Side-chain changes in a minibinder for a MerR family regulator

The target is a MerR family transcriptional regulator from Actinomycetes.

Target sequence: MRISELSARTGVSPRSLRYYEQQGLITADRRDNGYRDYTDDAVVTVLTIRSLYDLGFPSELIRVVLPCTTGEAVDQAVCRSVVDRVTGIRDDIAERVTHLARTRDTLTYFLSEQAAPGDAADRQGTGPARQAFLRQRFVPGAATATDD

Starting binder sequence: MKEKKDREIIVEAAIAVAFGIMAGELDEEGLDEAFERTYEQLSEDPSEEVLSIFEILKKRSLRFLKRIKASQ

In silico complex, binder last:
Amino acid sequence: MRISELSARTGVSPRSLRYYEQQGLITADRRDNGYRDYTDDAVVTVLTIRSLYDLGFPSELIRVVLPCTTGEAVDQAVCRSVVDRVTGIRDDIAERVTHLARTRDTLTYFLSEQAAPGDAADRQGTGPARQAFLRQRFVPGAATATDD
Amino acid sequence: MKEKKDREIIVEAAIAVAFGIMAGELDEEGLDEAFERTYEQLSEDPSEEVLSIFEILKKRSLRFLKRIKASQ
Repeated sequence: MRISELSARTGVSPRSLRYYEQQGLITADRRDNGYRDYTDDAVVTVLTIRSLYDLGFPSELIRVVLPCTTGEAVDQAVCRSVVDRVTGIRDDIAERVTHLARTRDTLTYFLSEQAAPGDAADRQGTGPARQAFLRQRFVPGAATATDD
Repeated sequence: MKEKKDREIIVEAAIAVAFGIMAGELDEEGLDEAFERTYEQLSEDPSEEVLSIFEILKKRSLRFLKRIKASQ
């Protein structure tokens, strides 16, 4: 298939597909006229490359991992090295998920306070009652022990 | 929209299976089970292209597993 059809079937722009080829991640069959011709397997490979980039893999790591996803032979020493690098990426993602969840919860709290603001007297009364309400939402150990 | 989600589910499962194989933590039964669970997550009536992608990635994963085991 031509690059435009591959782009349409994968949702990956032709510019990105040329970049993948430059990075050595996909290979087109060369014709004598210089036309790129991609196999049907290229659809699956391009979708895999996009997913790996979305996970935060750099091009050089994708180049090492991709033969495994296509069923090509891979050196076991290379596999061990890849596992170590992937573990680091997984741990970085886990940390980001934790951070994003905390940010989401903070924003959810502030939005629920904004959606149901007290009356004008409540806003004017900034004394202990308002502070006690805020303390209930941020009590360490008692209220924040639940995992999200 | 359903087809795009189905393709993402399959591709992500295949990536996870490949890493399990590289780590030495997956055998053929585990590979089959992983793809069976993946199939259960797909839309109720997957398109022919989705099913083709599923079969291609399952075959590639099995081929990789067999080559890793043969090199031990």

Every structure and binding change here comes from a computer model assessing predicted interfaces, and none is measured.

1. Our first mutant, L57F/R63L, ranks far worse than the parent sequence. Both changes are in the binder's third helix. L57 rests against the target's V44, a contact the larger phenylalanine does not maintain. L63 still meets target G71, but cannot make arginine's hydrogen bond to the backbone of T70. Either loss could be responsible, and we keep neither change.

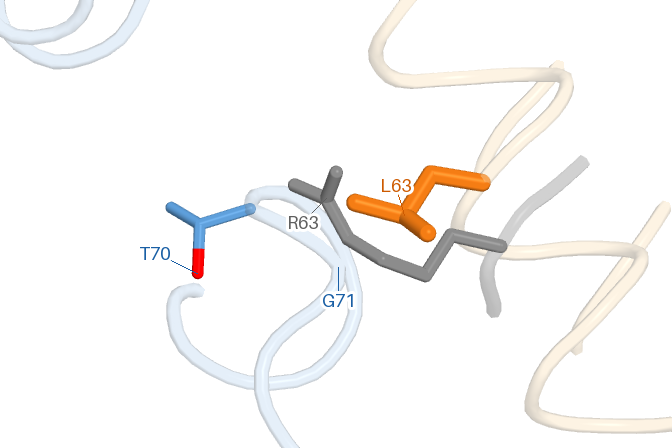
R63L beside target T70 and G71, with the old side chain in gray, the new one in orange and target residues in blue. These views use one predicted model apiece and draw its polar contacts as dashes; the text follows the consensus of the predictions, so the two can differ.

2. With F64Y, computed binding stays about level. The binder's F64, also in helix 3, lies against target C68 and V74. Tyrosine keeps the ring and the C68 contact but lets go of V74. The added hydroxyl seems tolerated without offering anything, so the parent sequence stands.

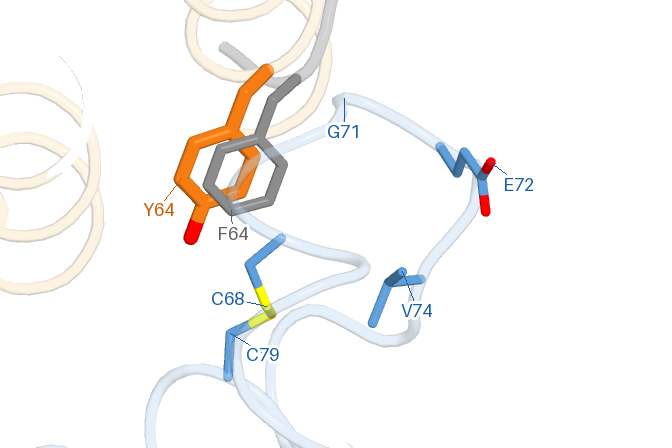
F64Y with target C68, G71, E72, V74 and C79.

3. L57W/Q72L is expected to reduce affinity sharply. Like phenylalanine, tryptophan at 57 fails to hold target V44, and the binder's V11 and I15 also slip off target T48. Q72, at the binder's tail, only grazes target Q76, and leucine there finds no lasting partner. Bulk at 57 is the likelier culprit, though it is not tested alone.

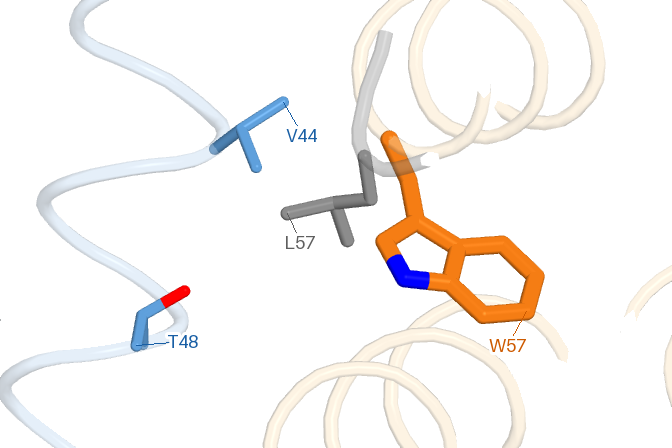
L57W near target V44 and T48.

4. Computed binding drops steeply for F19S/I56L. In the binder's first helix, F19 sits against a hydrophobic patch formed by target F57, V65 and V86. Small, polar serine loses all of that, whereas leucine at 56 in helix 3 preserves isoleucine's contact with target V44. The contacts therefore point toward the missing aromatic ring.

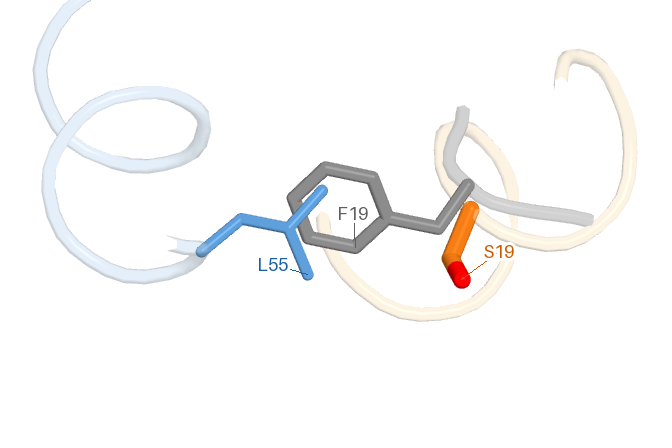
F19S and target L55, with the old binder overlaid on the new pose.

5. The single change M22D ranks much worse. The binder's M22, one helical turn beyond F19, nestles among target C68, C79 and V82. Aspartate merely brushes C68 and Q76, the binder shifts, and its I15 and F19 lose hydrophobic contacts too. A short, charged side chain is probably a poor match for this greasy site.

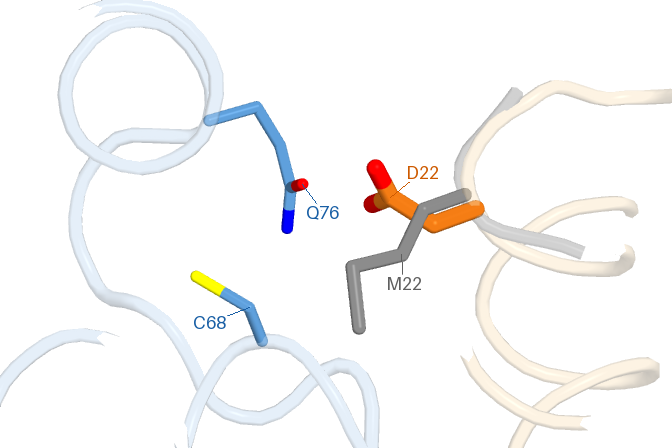
M22D with target C68 and Q76, the old binder superimposed on the new pose.

6. R63T/I68Y leaves predicted affinity essentially unchanged. Threonine at 63 stays against target G71 but gives up the hydrogen bond to T70. Near the end of helix 3, tyrosine at 68 retains a backbone hydrogen bond to target Q76 and adds packing against it. Either these effects cancel or both are small. The parent sequence remains.

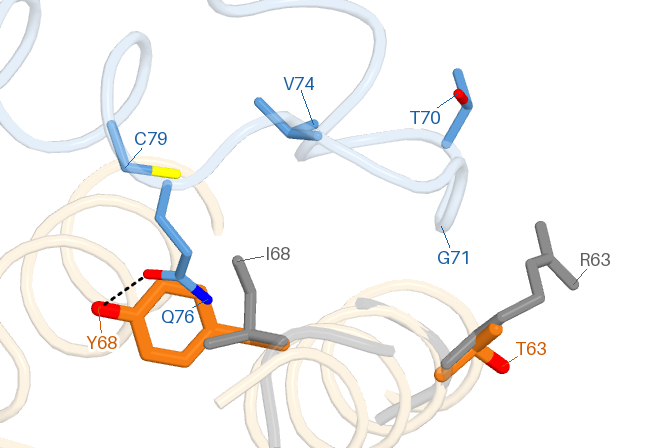
I68Y and R63T with target T70, G71, V74, Q76 and C79.

7. For R60H/I68Q, computed binding goes up. The binder's R60 reaches across target V44, T69 and T70, hydrogen bonding to T45 and the D41 backbone. The more compact histidine stays on T70 and bonds to the T69 backbone instead. Position 68 trades its bond to target Q76 for packing on V74 and a hydrogen bond to that residue's backbone. Polar groups that meet exposed backbone may suit this stretch, but we cannot divide the credit. Both changes enter the parent sequence.

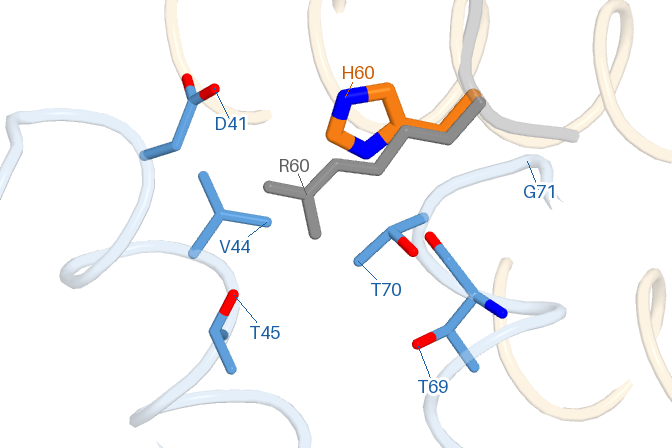
R60H among target D41, V44, T45, T69, T70 and G71.

8. Against this new parent, E49Y/F64I ranks about the same. The binder's E49, in helix 3, now has only a faint contact with target R9; tyrosine packs on R9 and V43 and bonds to the R9 backbone. Meanwhile, isoleucine at 64 exchanges phenylalanine's broad contact with target C68 and the G71–V74 loop for T69 alone. A gain may be offsetting a loss, and neither change is kept.

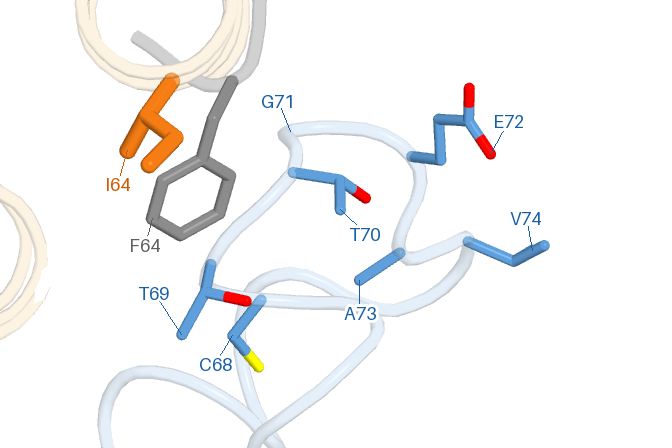
F64I beside target C68, T69, T70, G71, E72, A73 and V74.

9. R67H makes no real difference to computed binding. Histidine preserves the hydrogen bond that the binder's R67 makes to the backbone of target G71, and adds packing on E72 and A73. Arginine's length and charge appear dispensable beside this loop, but without a gain we leave R67 in place.

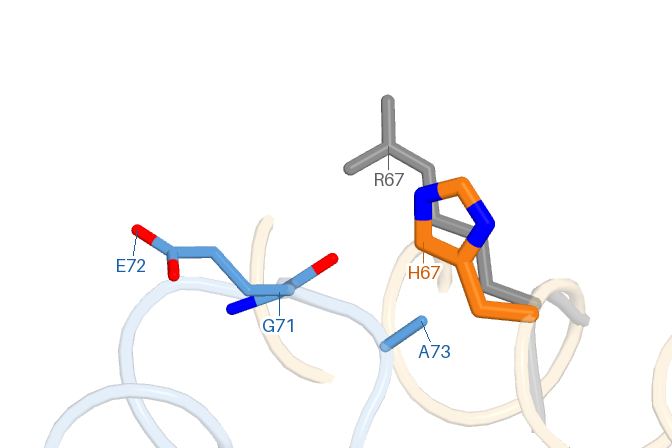
R67H next to target G71, E72 and A73.

10. We see a large fall in computed binding with V11E/A23L, both in helix 1. Glutamate at 11 keeps valine's contact with target L47 and even forms a salt bridge with R50. Leucine at 23, however, loses alanine's contact with target V83, and the binder shifts. Either the charge beside L47 or the bulk beside V83 could be at fault; the salt bridge does not rescue the pair.

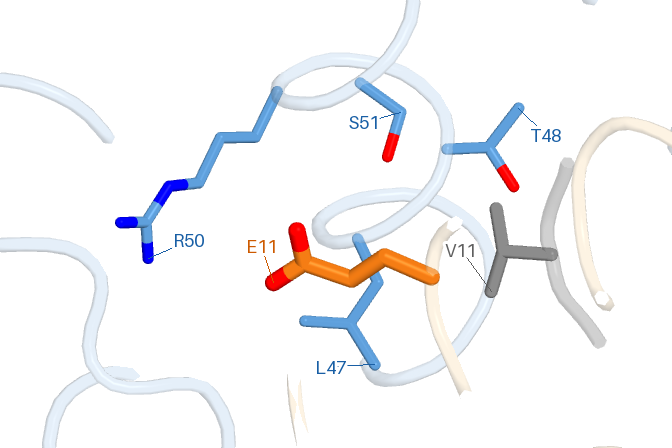
V11E with target L47, T48, R50 and S51.

11. M22Y is expected to reduce affinity greatly. In the parent sequence, M22 fits among target V65, C68, C79 and V82. With tyrosine, the model finds no reliable placement for the binder, so we have no new contacts to read. Together with the aspartate result, this suggests that the site needs a flexible, nonpolar side chain.

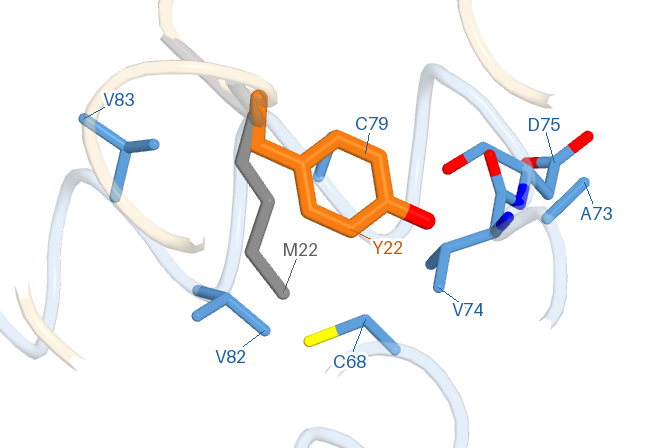
M22Y overlaid on the earlier design's pose, with target C68, A73, V74, D75, C79, V82 and V83.

12. The mutant F19Y/M22R falls far down the ranking, again without a trustworthy predicted complex. The binder's F19 now lies on target F57, V82 and V86, next to M22's hydrophobic site. A hydroxyl and a positive charge may both be costly to bury here. Since other replacements of M22 do badly alone, this says little about tyrosine at 19.

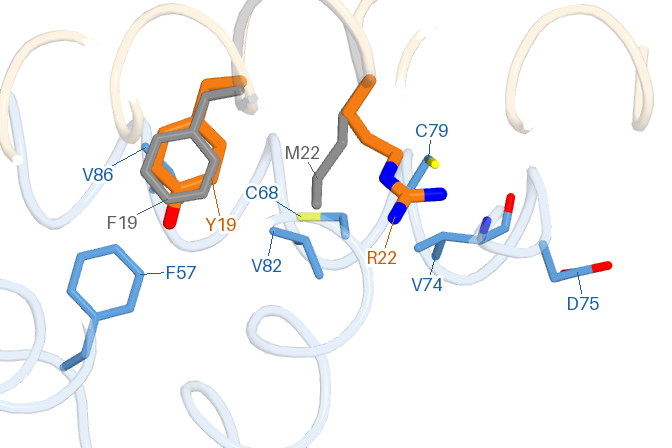
M22R and F19Y placed on the earlier design's pose, with target F57, C68, V74, D75, C79, V82 and V86.

13. A18K/R67L sends computed binding down substantially. The binder's A18, in helix 1, hardly reaches target C68; lysine extends to T69 and bonds to its backbone. Leucine at 67 loses the hydrogen bond to target G71 and only skims the loop. Placing a charge at the hydrophobic patch's edge could hurt, as could losing the polar group at 67.

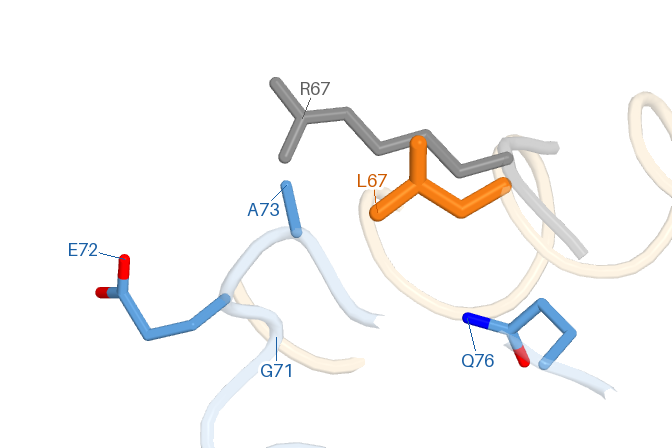
R67L near target G71, E72, A73 and Q76.

14. A18L/F64Y ranks level with the parent sequence. Leucine at 18 reaches target C68 and T69. Tyrosine at 64 keeps C68 and G71, but leaves the rest of that loop for target Q76 and C79, with a backbone hydrogen bond to Q76. As F64Y was neutral earlier, leucine looks tolerated rather than helpful. We carry neither forward.

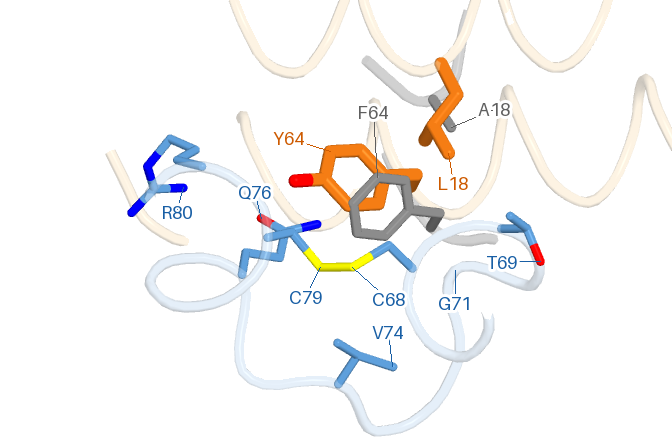
F64Y and A18L with target C68, T69, G71, V74, Q76, C79 and R80.

15. A18M is expected to enhance affinity. Where alanine scarcely meets the target, methionine packs against V65, C68 and T69, and this time the credit belongs to one change. Its unbranched, uncharged chain probably fills space beside V65, which neither leucine nor lysine contacts from this position. M18 joins the parent sequence.

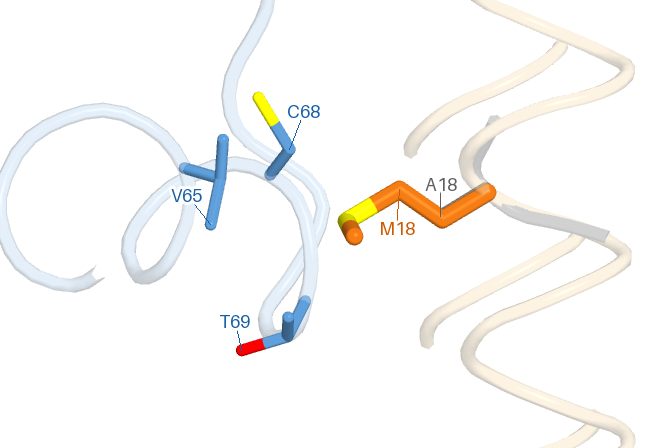
A18M against target V65, C68 and T69.

16. R7M/F64K ranks far below the updated parent. The binder's R7, early in helix 1, bonds to the backbone of target R9 and leans on L47, while F64 covers C68 and the G71–V74 loop. The mutant has no dependable predicted pose. Methionine cannot make that side-chain hydrogen bond, and lysine puts a charge where only uncharged residues have been tolerated, so either change might be to blame.

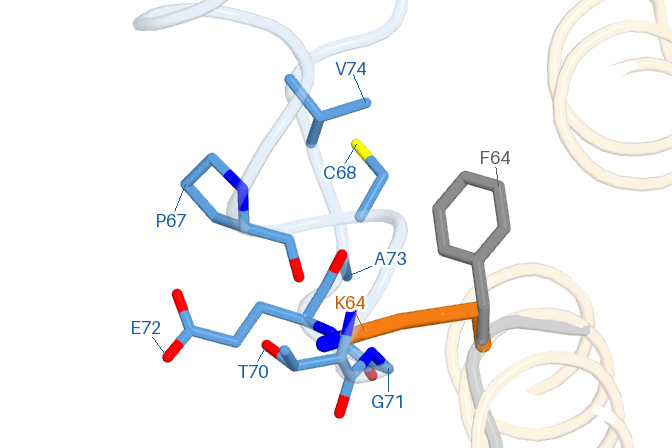
F64K laid over the earlier design's pose, with target P67, C68, T70, G71, E72, A73 and V74.

17. Computed binding goes down markedly with A23G/L57F. Glycine removes the methyl group that meets target V83, and may also loosen helix 1. Phenylalanine at 57 makes only glancing contact with target V44. Each mutant with an aromatic residue at 57 has fared badly, although always in company with another change.

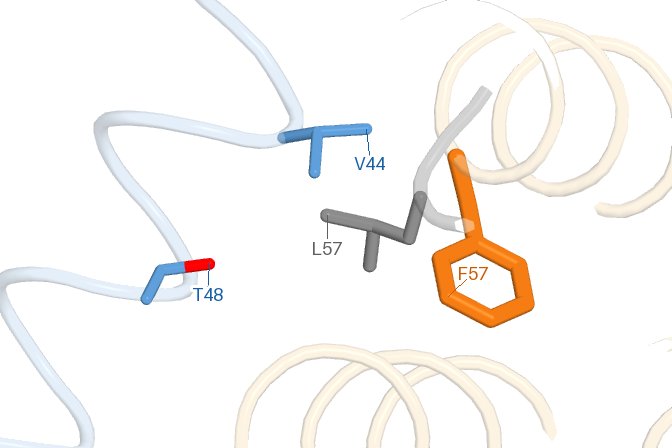
L57F beside target V44 and T48.

18. I53V is expected to have little effect on affinity. This helix 3 position touches target V44 with either side chain, so isoleucine's extra carbon seems unnecessary. The binder's R67 also loses its bond to target G71 at no evident cost. We keep I53.

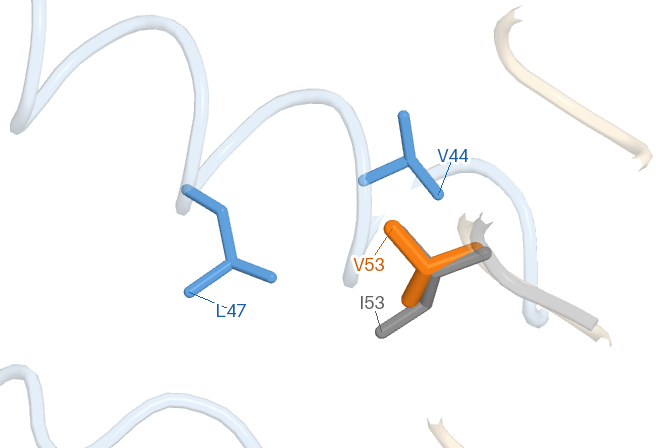
I53V with target V44 and L47.

19. With S61M, the ranking holds steady. The binder's S61, in helix 3, has no persistent partner on the target, and methionine reaches T69. The bond from binder R67 to target G71 again disappears. An added contact evidently need not improve the prediction, and this change is not kept.

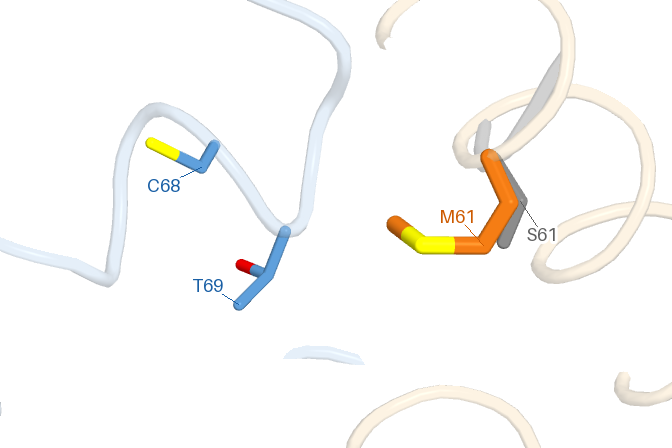
S61M near target C68 and T69.

The best design overall is A18M/R60H/I68Q, which ranks better than the starting binder and has a confidently predicted interface.

Final binder sequence: MKEKKDREIIVEAAIAVMFGIMAGELDEEGLDEAFERTYEQLSEDPSEEVLSIFEILKKHSLRFLKRQKASQ

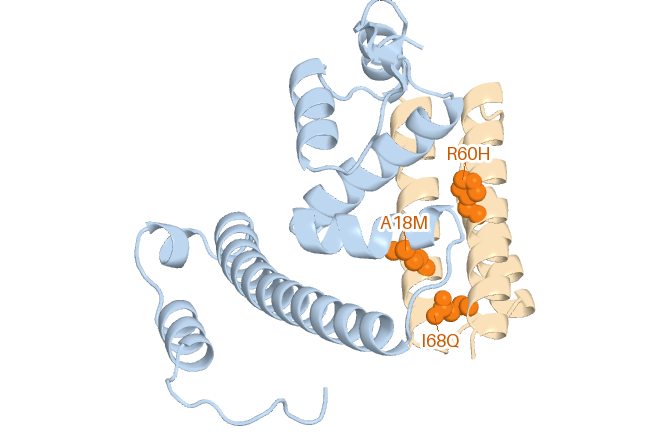
The final complex, with the target in pale blue, the binder in pale orange and the side chains that differ from the start as orange spheres.

So what does this target want? The predictions favor a hydrophobic face on the binder's first helix. M22, against target C79 and V82, has the clearest support, and M18 extends the packing across target V65, C68 and T69. Evidence from paired changes also favors aromatic F19 on target F57, V82 and V86, and small A23 on V83. Binder V11 and I15 continue this face over target L47, T48 and L52, with R7 bonding to the R9 backbone.

On helix 3, the predictions favor medium-sized aliphatic residues at 53, 56 and 57 around target V44, and an uncharged, largely hydrophobic residue at 64. Along target T69 to V74, they favor polar side chains that can meet the backbone, particularly H60 and Q68 together. The individual hydrogen bonds from binder R63 and R67 appear less essential.

Above all, the predictions argue against a charged residue or a bulky ring at binder position 22. More tentatively, because these changes come in pairs, they discourage aromatics at 57, serine at 19, a larger or smaller residue at 23, and charges at 11, 18 or 64.